# Antibody Fv design against a bacterial Fe2OG dioxygenase domain-containing protein

Target, the Fe2OG dioxygenase domain-containing protein: MYYLMGISLEEKIKKNFNLENSFDQVIINEYEPGQGISNHIDCVSCFEDIIISVSLLSSCVMQFSKDREQQEILLQPRSLLLLSGEARYHWKHGIKAVKNDKWSDTIIPRKRRISITFRKIKE

Starting Fv, with VH and VL each numbered sequentially: VH: QVQLVQSGAEVKKPGSSVKVSCKASGYNFNTYYINWVRQAPGQGLEWMGRIYPLVGLTDYNGKFKGRVTITADKSTSTAYMELSSLRSEDTAVYYCARQRDSLRPFDYWGQGTLVTVSS VL: DIVMTQTPLSLPVTPGEPASISCRSSKSLQLRDDDTLLYWYLQKPGQSPQLLIYQVSKRASGVPDRFSGSGSGTDFTLKISRVEAEDVGVYYCAQGDLTSATFGGGTKVEIK

All structures were predicted, and all outcomes came from scoring those modelled interfaces, not from measurement.

## VH CDR-H3 and CDR-H2 around target Asp49 and Ile50

Step 1 made the swap VH Asp101→Glu in CDR-H3. The aspartate rested against target Asp49, with its negative charge close to both that residue and Glu48. The variant scored about level with the starting design, which remained the current lead. Glutamate reached both target acids and hydrogen-bonded to the Asp49 backbone, while other VH contacts came and went. The like charges were still neighbours, and the gains and losses may have cancelled out.

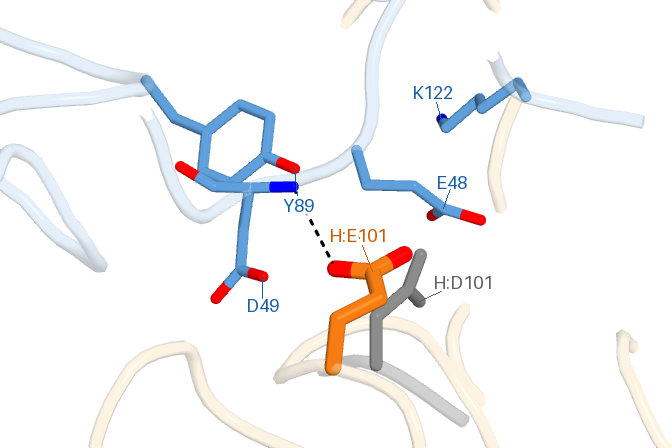
VH Asp101→Glu, with the old side chain in gray, the new one in orange, and target Glu48, Asp49, Tyr89 and Lys122 in blue. Throughout, dashed lines are the polar contacts of just the one model drawn; the text follows the consensus of the predictions, so the two can differ.

In step 2, VH Leu57→Phe replaced a CDR-H2 leucine that only grazed target Ile50, Leu82 and Ser84. It scored below the current lead. The complex could not be modelled with confidence, so poor accommodation of the rigid ring was only a possible explanation.

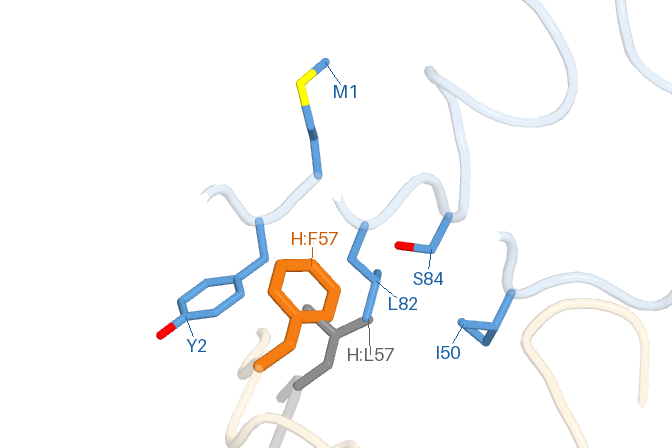
VH Leu57→Phe beside target Met1, Tyr2, Ile50, Leu82 and Ser84.

Step 3 tried VH Leu57→Tyr at the same lightly engaged leucine. The result fell below the current lead, again without a reliable pose. Adding a hydroxyl had not rescued the ring, which suggested a problem of size or shape.

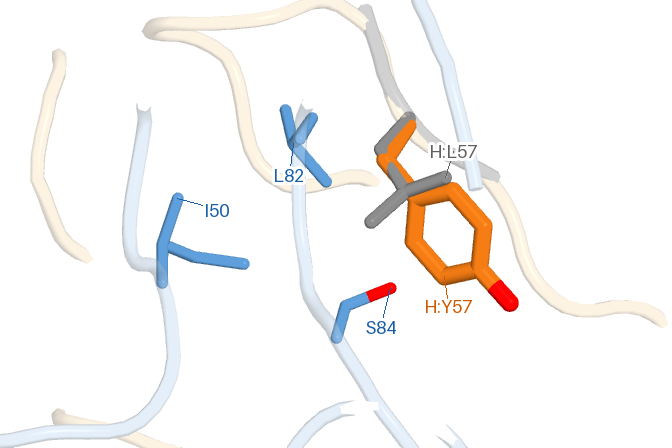
VH Leu57→Tyr laid onto the earlier design's pose, with target Ile50, Leu82 and Ser84.

Step 4, VH Ser102→Trp, changed a CDR-H3 serine that held target Asp49 through both backbone and side-chain hydrogen bonds. This design scored far below the current lead, and its placement on the target was uncertain. Tryptophan probably removed a well-positioned hydroxyl while crowding a spot where the loop ran close to the target.

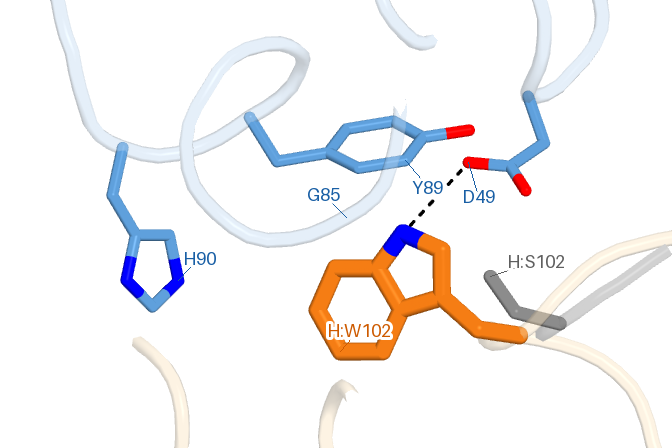
VH Ser102→Trp near target Asp49, Gly85, Tyr89 and His90.

For step 5 the swap was VH Tyr52→Arg, at a CDR-H2 ring that lay against target Ile50. The two designs scored about the same, and tyrosine stayed. Arginine kept the Ile50 contact and added a salt bridge to target Asp49. Charged groups must shed water to pair up, and that cost may have offset the new attraction.

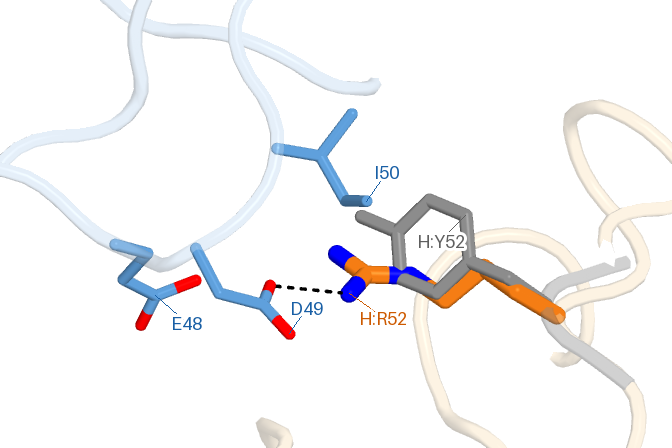
VH Tyr52→Arg with target Glu48, Asp49 and Ile50.

## VH CDR-H3 and VL CDR-L3 at target Tyr89

Step 6 introduced VH Leu103→Trp, where the leucine leaned on target Tyr89. The variant scored above the current lead and took its place. Tryptophan kept that contact, added a hydrogen bond to Tyr89 and extended to target Val44. Nearby, VH Arg100 gave up its packing against target Lys120 and formed a salt bridge with Glu123. The indole's broad face and hydrogen-bond donor probably suited this partly polar patch better than a purely aliphatic side chain.

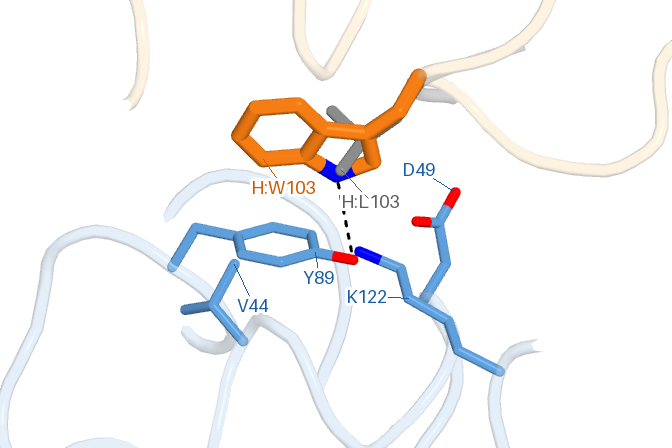
VH Leu103→Trp among target Val44, Asp49, Tyr89 and Lys122.

With VH Trp103 carried forward, step 7 made VL Leu98→Val in CDR-L3, where leucine touched target Gly85, Tyr89 and His90. This scored above the current lead, so the swap was kept. Valine retained Gly85 and Tyr89 but no longer reached His90, and VH Trp103 picked up target Lys122. The neighbouring loops may have settled differently, but the contacts did not clearly explain the gain.

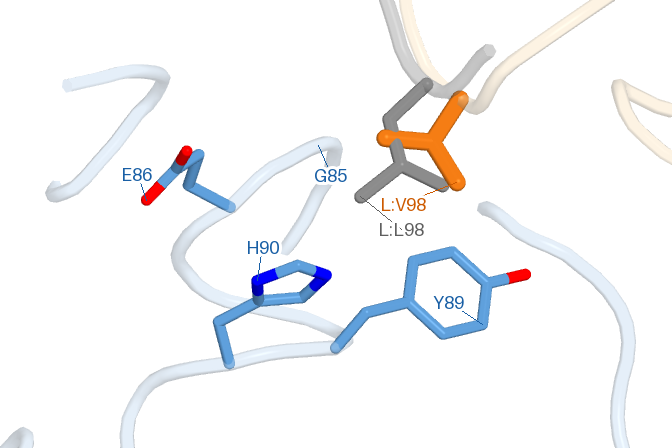
VL Leu98→Val facing target Gly85, Glu86, Tyr89 and His90.

## The VH loops at the target's acidic stretch and its flanks

Step 8 applied VH Asp101→Ser to the design carrying VH Trp103 and VL Val98. Here the aspartate lay against target Glu48 and Asp49 and hydrogen-bonded to the Asp49 backbone, despite the like charges. Serine scored far below the current lead and gave no trustworthy pose. Removing an apparent repulsion had not helped, perhaps because the carboxylate was needed for the backbone bond or for the shape of CDR-H3.

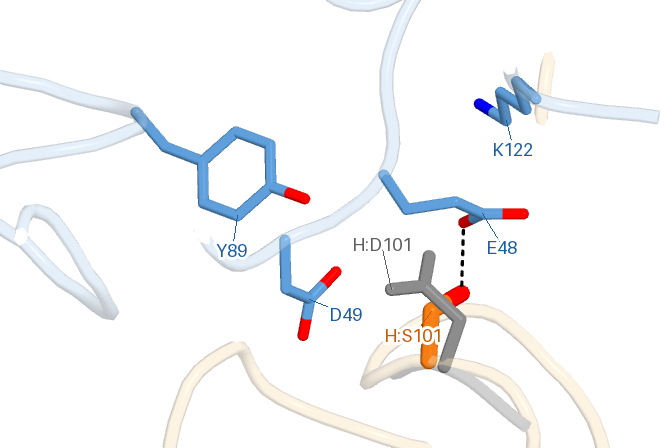
VH Asp101→Ser with target Glu48, Asp49, Tyr89 and Lys122.

In step 9, VH Asn28→Trp altered a CDR-H1 residue that just brushed target Asn21 and Ser22. It scored on a par with the current lead and was not retained. Tryptophan touched target Asn18 and hydrogen-bonded to Ser22, but these contacts were possibly too exposed to add much.

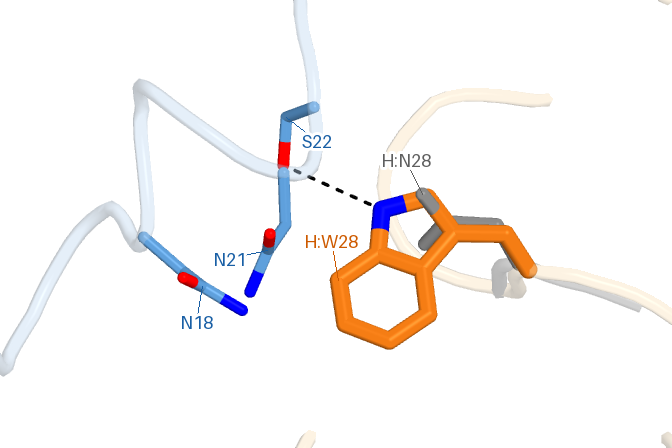
VH Asn28→Trp beside target Asn18, Asn21 and Ser22.

Step 10 reversed a CDR-H3 charge with VH Arg104→Asp. The arginine had only marginal contact with target Glu123. The variant came in far below the current lead, and no dependable complex emerged. Another acid near target Glu48 and Glu123 may have been repelled, or the arginine may have supported its own loop.

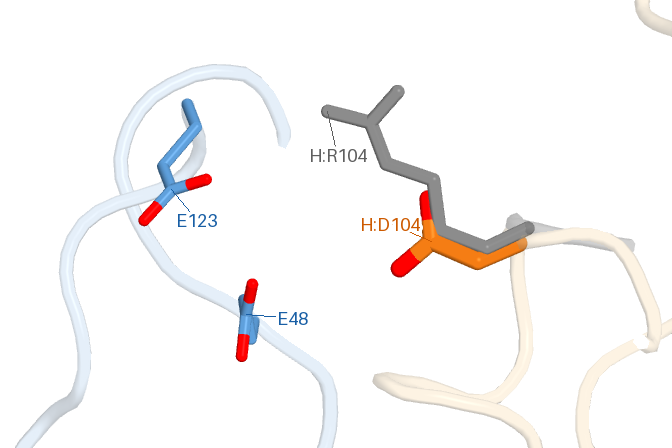
VH Arg104→Asp laid onto the earlier design's pose, with target Glu48 and Glu123.

Step 11 repeated VH Leu57→Phe in the updated design, where the leucine now sat against target Leu82. It scored far below the current lead. Phenylalanine touched both Leu82 and Ser84 on the target, so lost contacts did not account for the drop. Together with steps 2 and 3, this suggested that an aromatic ring fitted the position poorly.

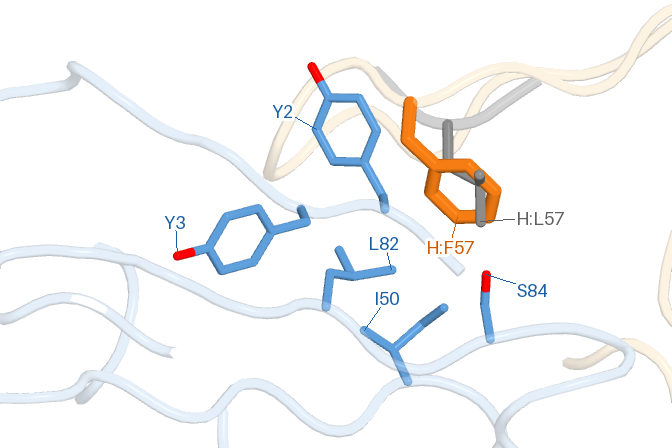
VH Leu57→Phe near target Tyr2, Tyr3, Ile50, Leu82 and Ser84.

VH Asp101→Asn, in step 12, kept the size but removed the charge of the residue that met target Glu48, Asp49 and the Asp49 backbone. The score was far below that of the current lead. Asparagine touched and hydrogen-bonded to Glu48 but let go of Asp49. VH Trp103 also lost its hydrogen bond to target Tyr89 and its contact with Lys122, although VH Lys74 gained a bond to the target Asn16 backbone and VL Val98 reached target His90. Since glutamate had been tolerated while serine and asparagine were not, the carboxylate itself appeared to matter, possibly in positioning the loop.

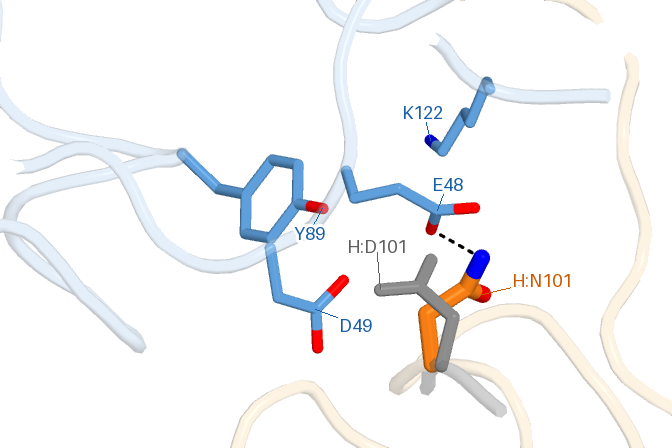
VH Asp101→Asn alongside target Glu48, Asp49, Tyr89 and Lys122.

Step 13 made VH Tyr33→Arg in CDR-H1, replacing a hydrogen-bond partner of target Asp49. This design scored far below the current lead, with its pose left in doubt. Although arginine offered a complementary charge, its flexible chain probably could not reproduce the way the ring held a hydroxyl in place.

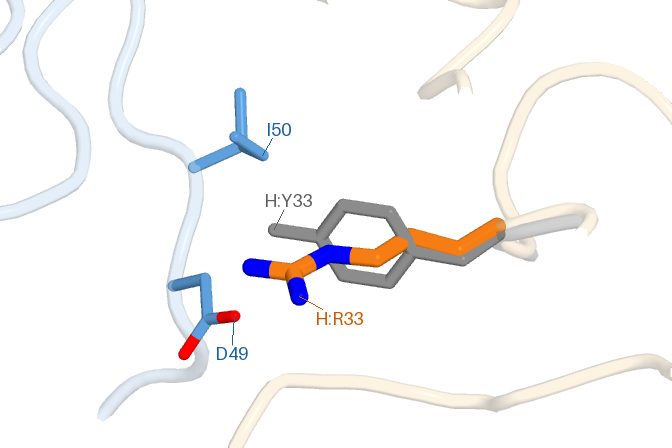
VH Tyr33→Arg laid onto the earlier design's pose, with target Asp49 and Ile50.

The swap in step 14 was VH Arg100→Tyr. The arginine ran along target Glu48 and formed salt bridges with it and Glu123, while lying near the like charge of target Lys120. Tyrosine put the design far below the current lead. No pose was reliable, but the loss of positive charge against this acidic surface was a likely cause.

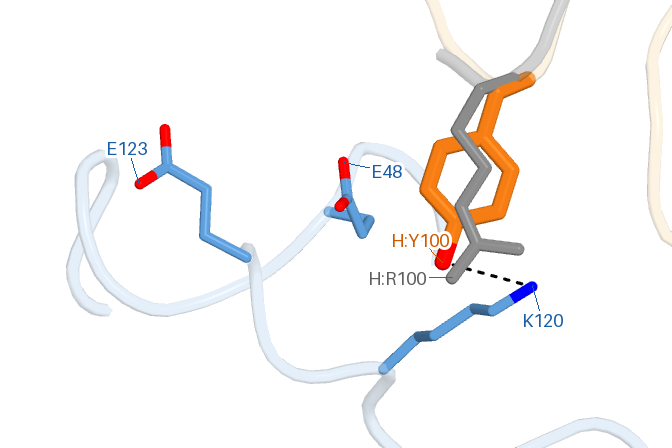
VH Arg100→Tyr with target Glu48, Lys120 and Glu123.

Step 15, VH Asp59→Ile, changed a CDR-H2 residue that had no consistent contact with the target. It scored below the current lead. Isoleucine found no lasting partner either, yet the pose shifted: VH Leu54 left target Ser22, and VH Trp103 lost its contact with target Val44 and its hydrogen bond to Tyr89. The effect was presumably indirect, perhaps through the packing of the antibody's own loops.

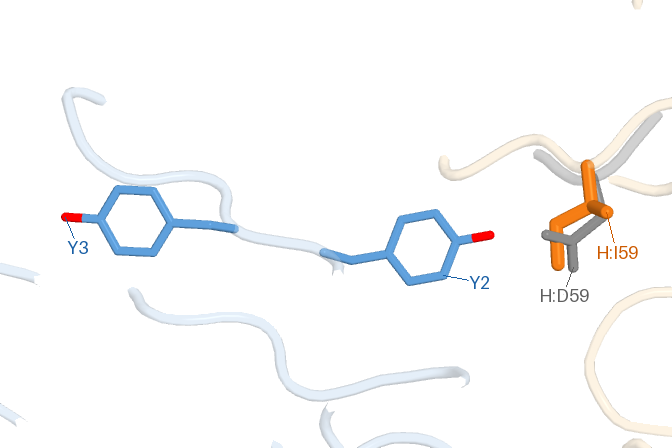
VH Asp59→Ile with target Tyr2 and Tyr3.

## VL CDR-L3 along target Gly85 to His90

Step 16 made VL Val98→Tyr, where valine rested on target Gly85 and Tyr89. The variant scored above the current lead and replaced it. Tyrosine covered target Gly85, Glu86, Tyr89 and His90 and hydrogen-bonded to His90. Elsewhere, VH Arg100 gained a salt bridge to target Asp24, and VH Trp103 lost target Val44. Because both the smaller valine and the larger tyrosine improved on leucine, size alone could not explain this position. A flat ring with a polar tip probably matched the helical surface well.

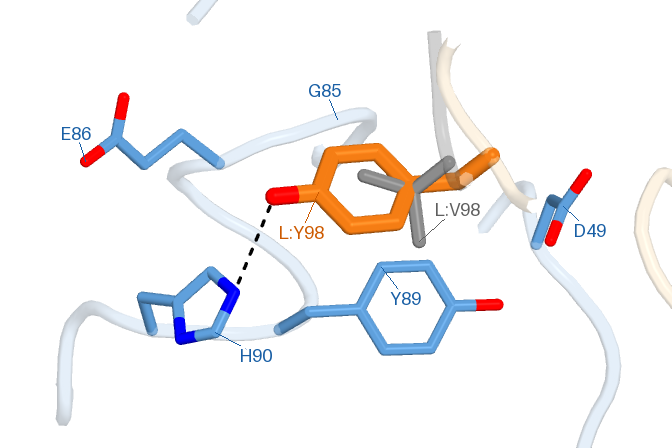
VL Val98→Tyr with target Asp49, Gly85, Glu86, Tyr89 and His90.

## The whole interface

The best design overall came from step 16 and differed from the start by VH Leu103→Trp/VL Leu98→Tyr. It scored far above the starting design, and its interface was predicted with moderate confidence.

Final sequence: VH: QVQLVQSGAEVKKPGSSVKVSCKASGYNFNTYYINWVRQAPGQGLEWMGRIYPLVGLTDYNGKFKGRVTITADKSTSTAYMELSSLRSEDTAVYYCARQRDSWRPFDYWGQGTLVTVSS VL: DIVMTQTPLSLPVTPGEPASISCRSSKSLQLRDDDTLLYWYLQKPGQSPQLLIYQVSKRASGVPDRFSGSGSGTDFTLKISRVEAEDVGVYYCAQGDYTSATFGGGTKVEIK

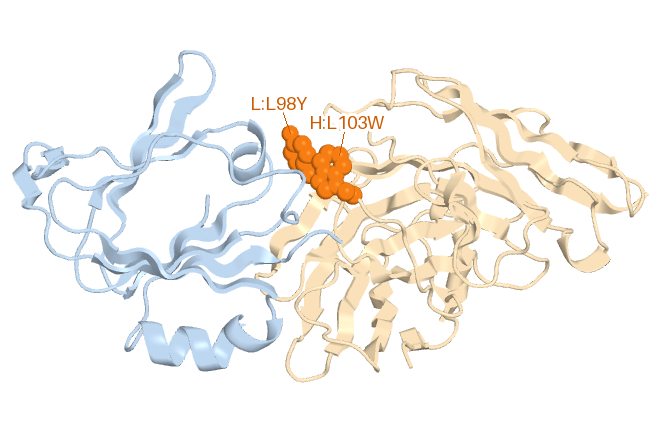
The whole final complex, with the target in pale blue, the binder in pale orange, and the changed side chains VH Trp103 and VL Tyr98 as orange spheres.

The predictions favored aromatic side chains able to form hydrogen bonds around target Tyr89 and His90. In the final model, VH Trp103 lay against Tyr89 and bonded to it and to target Asp49, while VL Tyr98 spread over the adjoining surface and bonded to His90. Every improvement came from these two positions.

At target Glu48 and Asp49, the models preferred the original polar network: tyrosine at VH 33 and a small serine at VH 102 to hydrogen-bond with Asp49, an acid at VH 101 despite the nearby like charges, and arginine at VH 100, which ended up paired with target Asp24 and Glu48. Beside this network, VH Tyr52 covered target Ile50, a role arginine could also fill. VH Leu54 and Val55 supplied nonpolar contact with the patch of target Phe17, Phe23 and Leu82, although neither was varied.

The predictions disfavored aromatic rings at VH 57, tryptophan at VH 102, neutral replacements for VH Asp101, arginine at VH 33 and tyrosine at VH 100, and they gave no reward for extra bulk at VH 28. They also favored keeping VH Arg104 and Asp59, whose replacement was costly even though they made little or no direct contact with the target.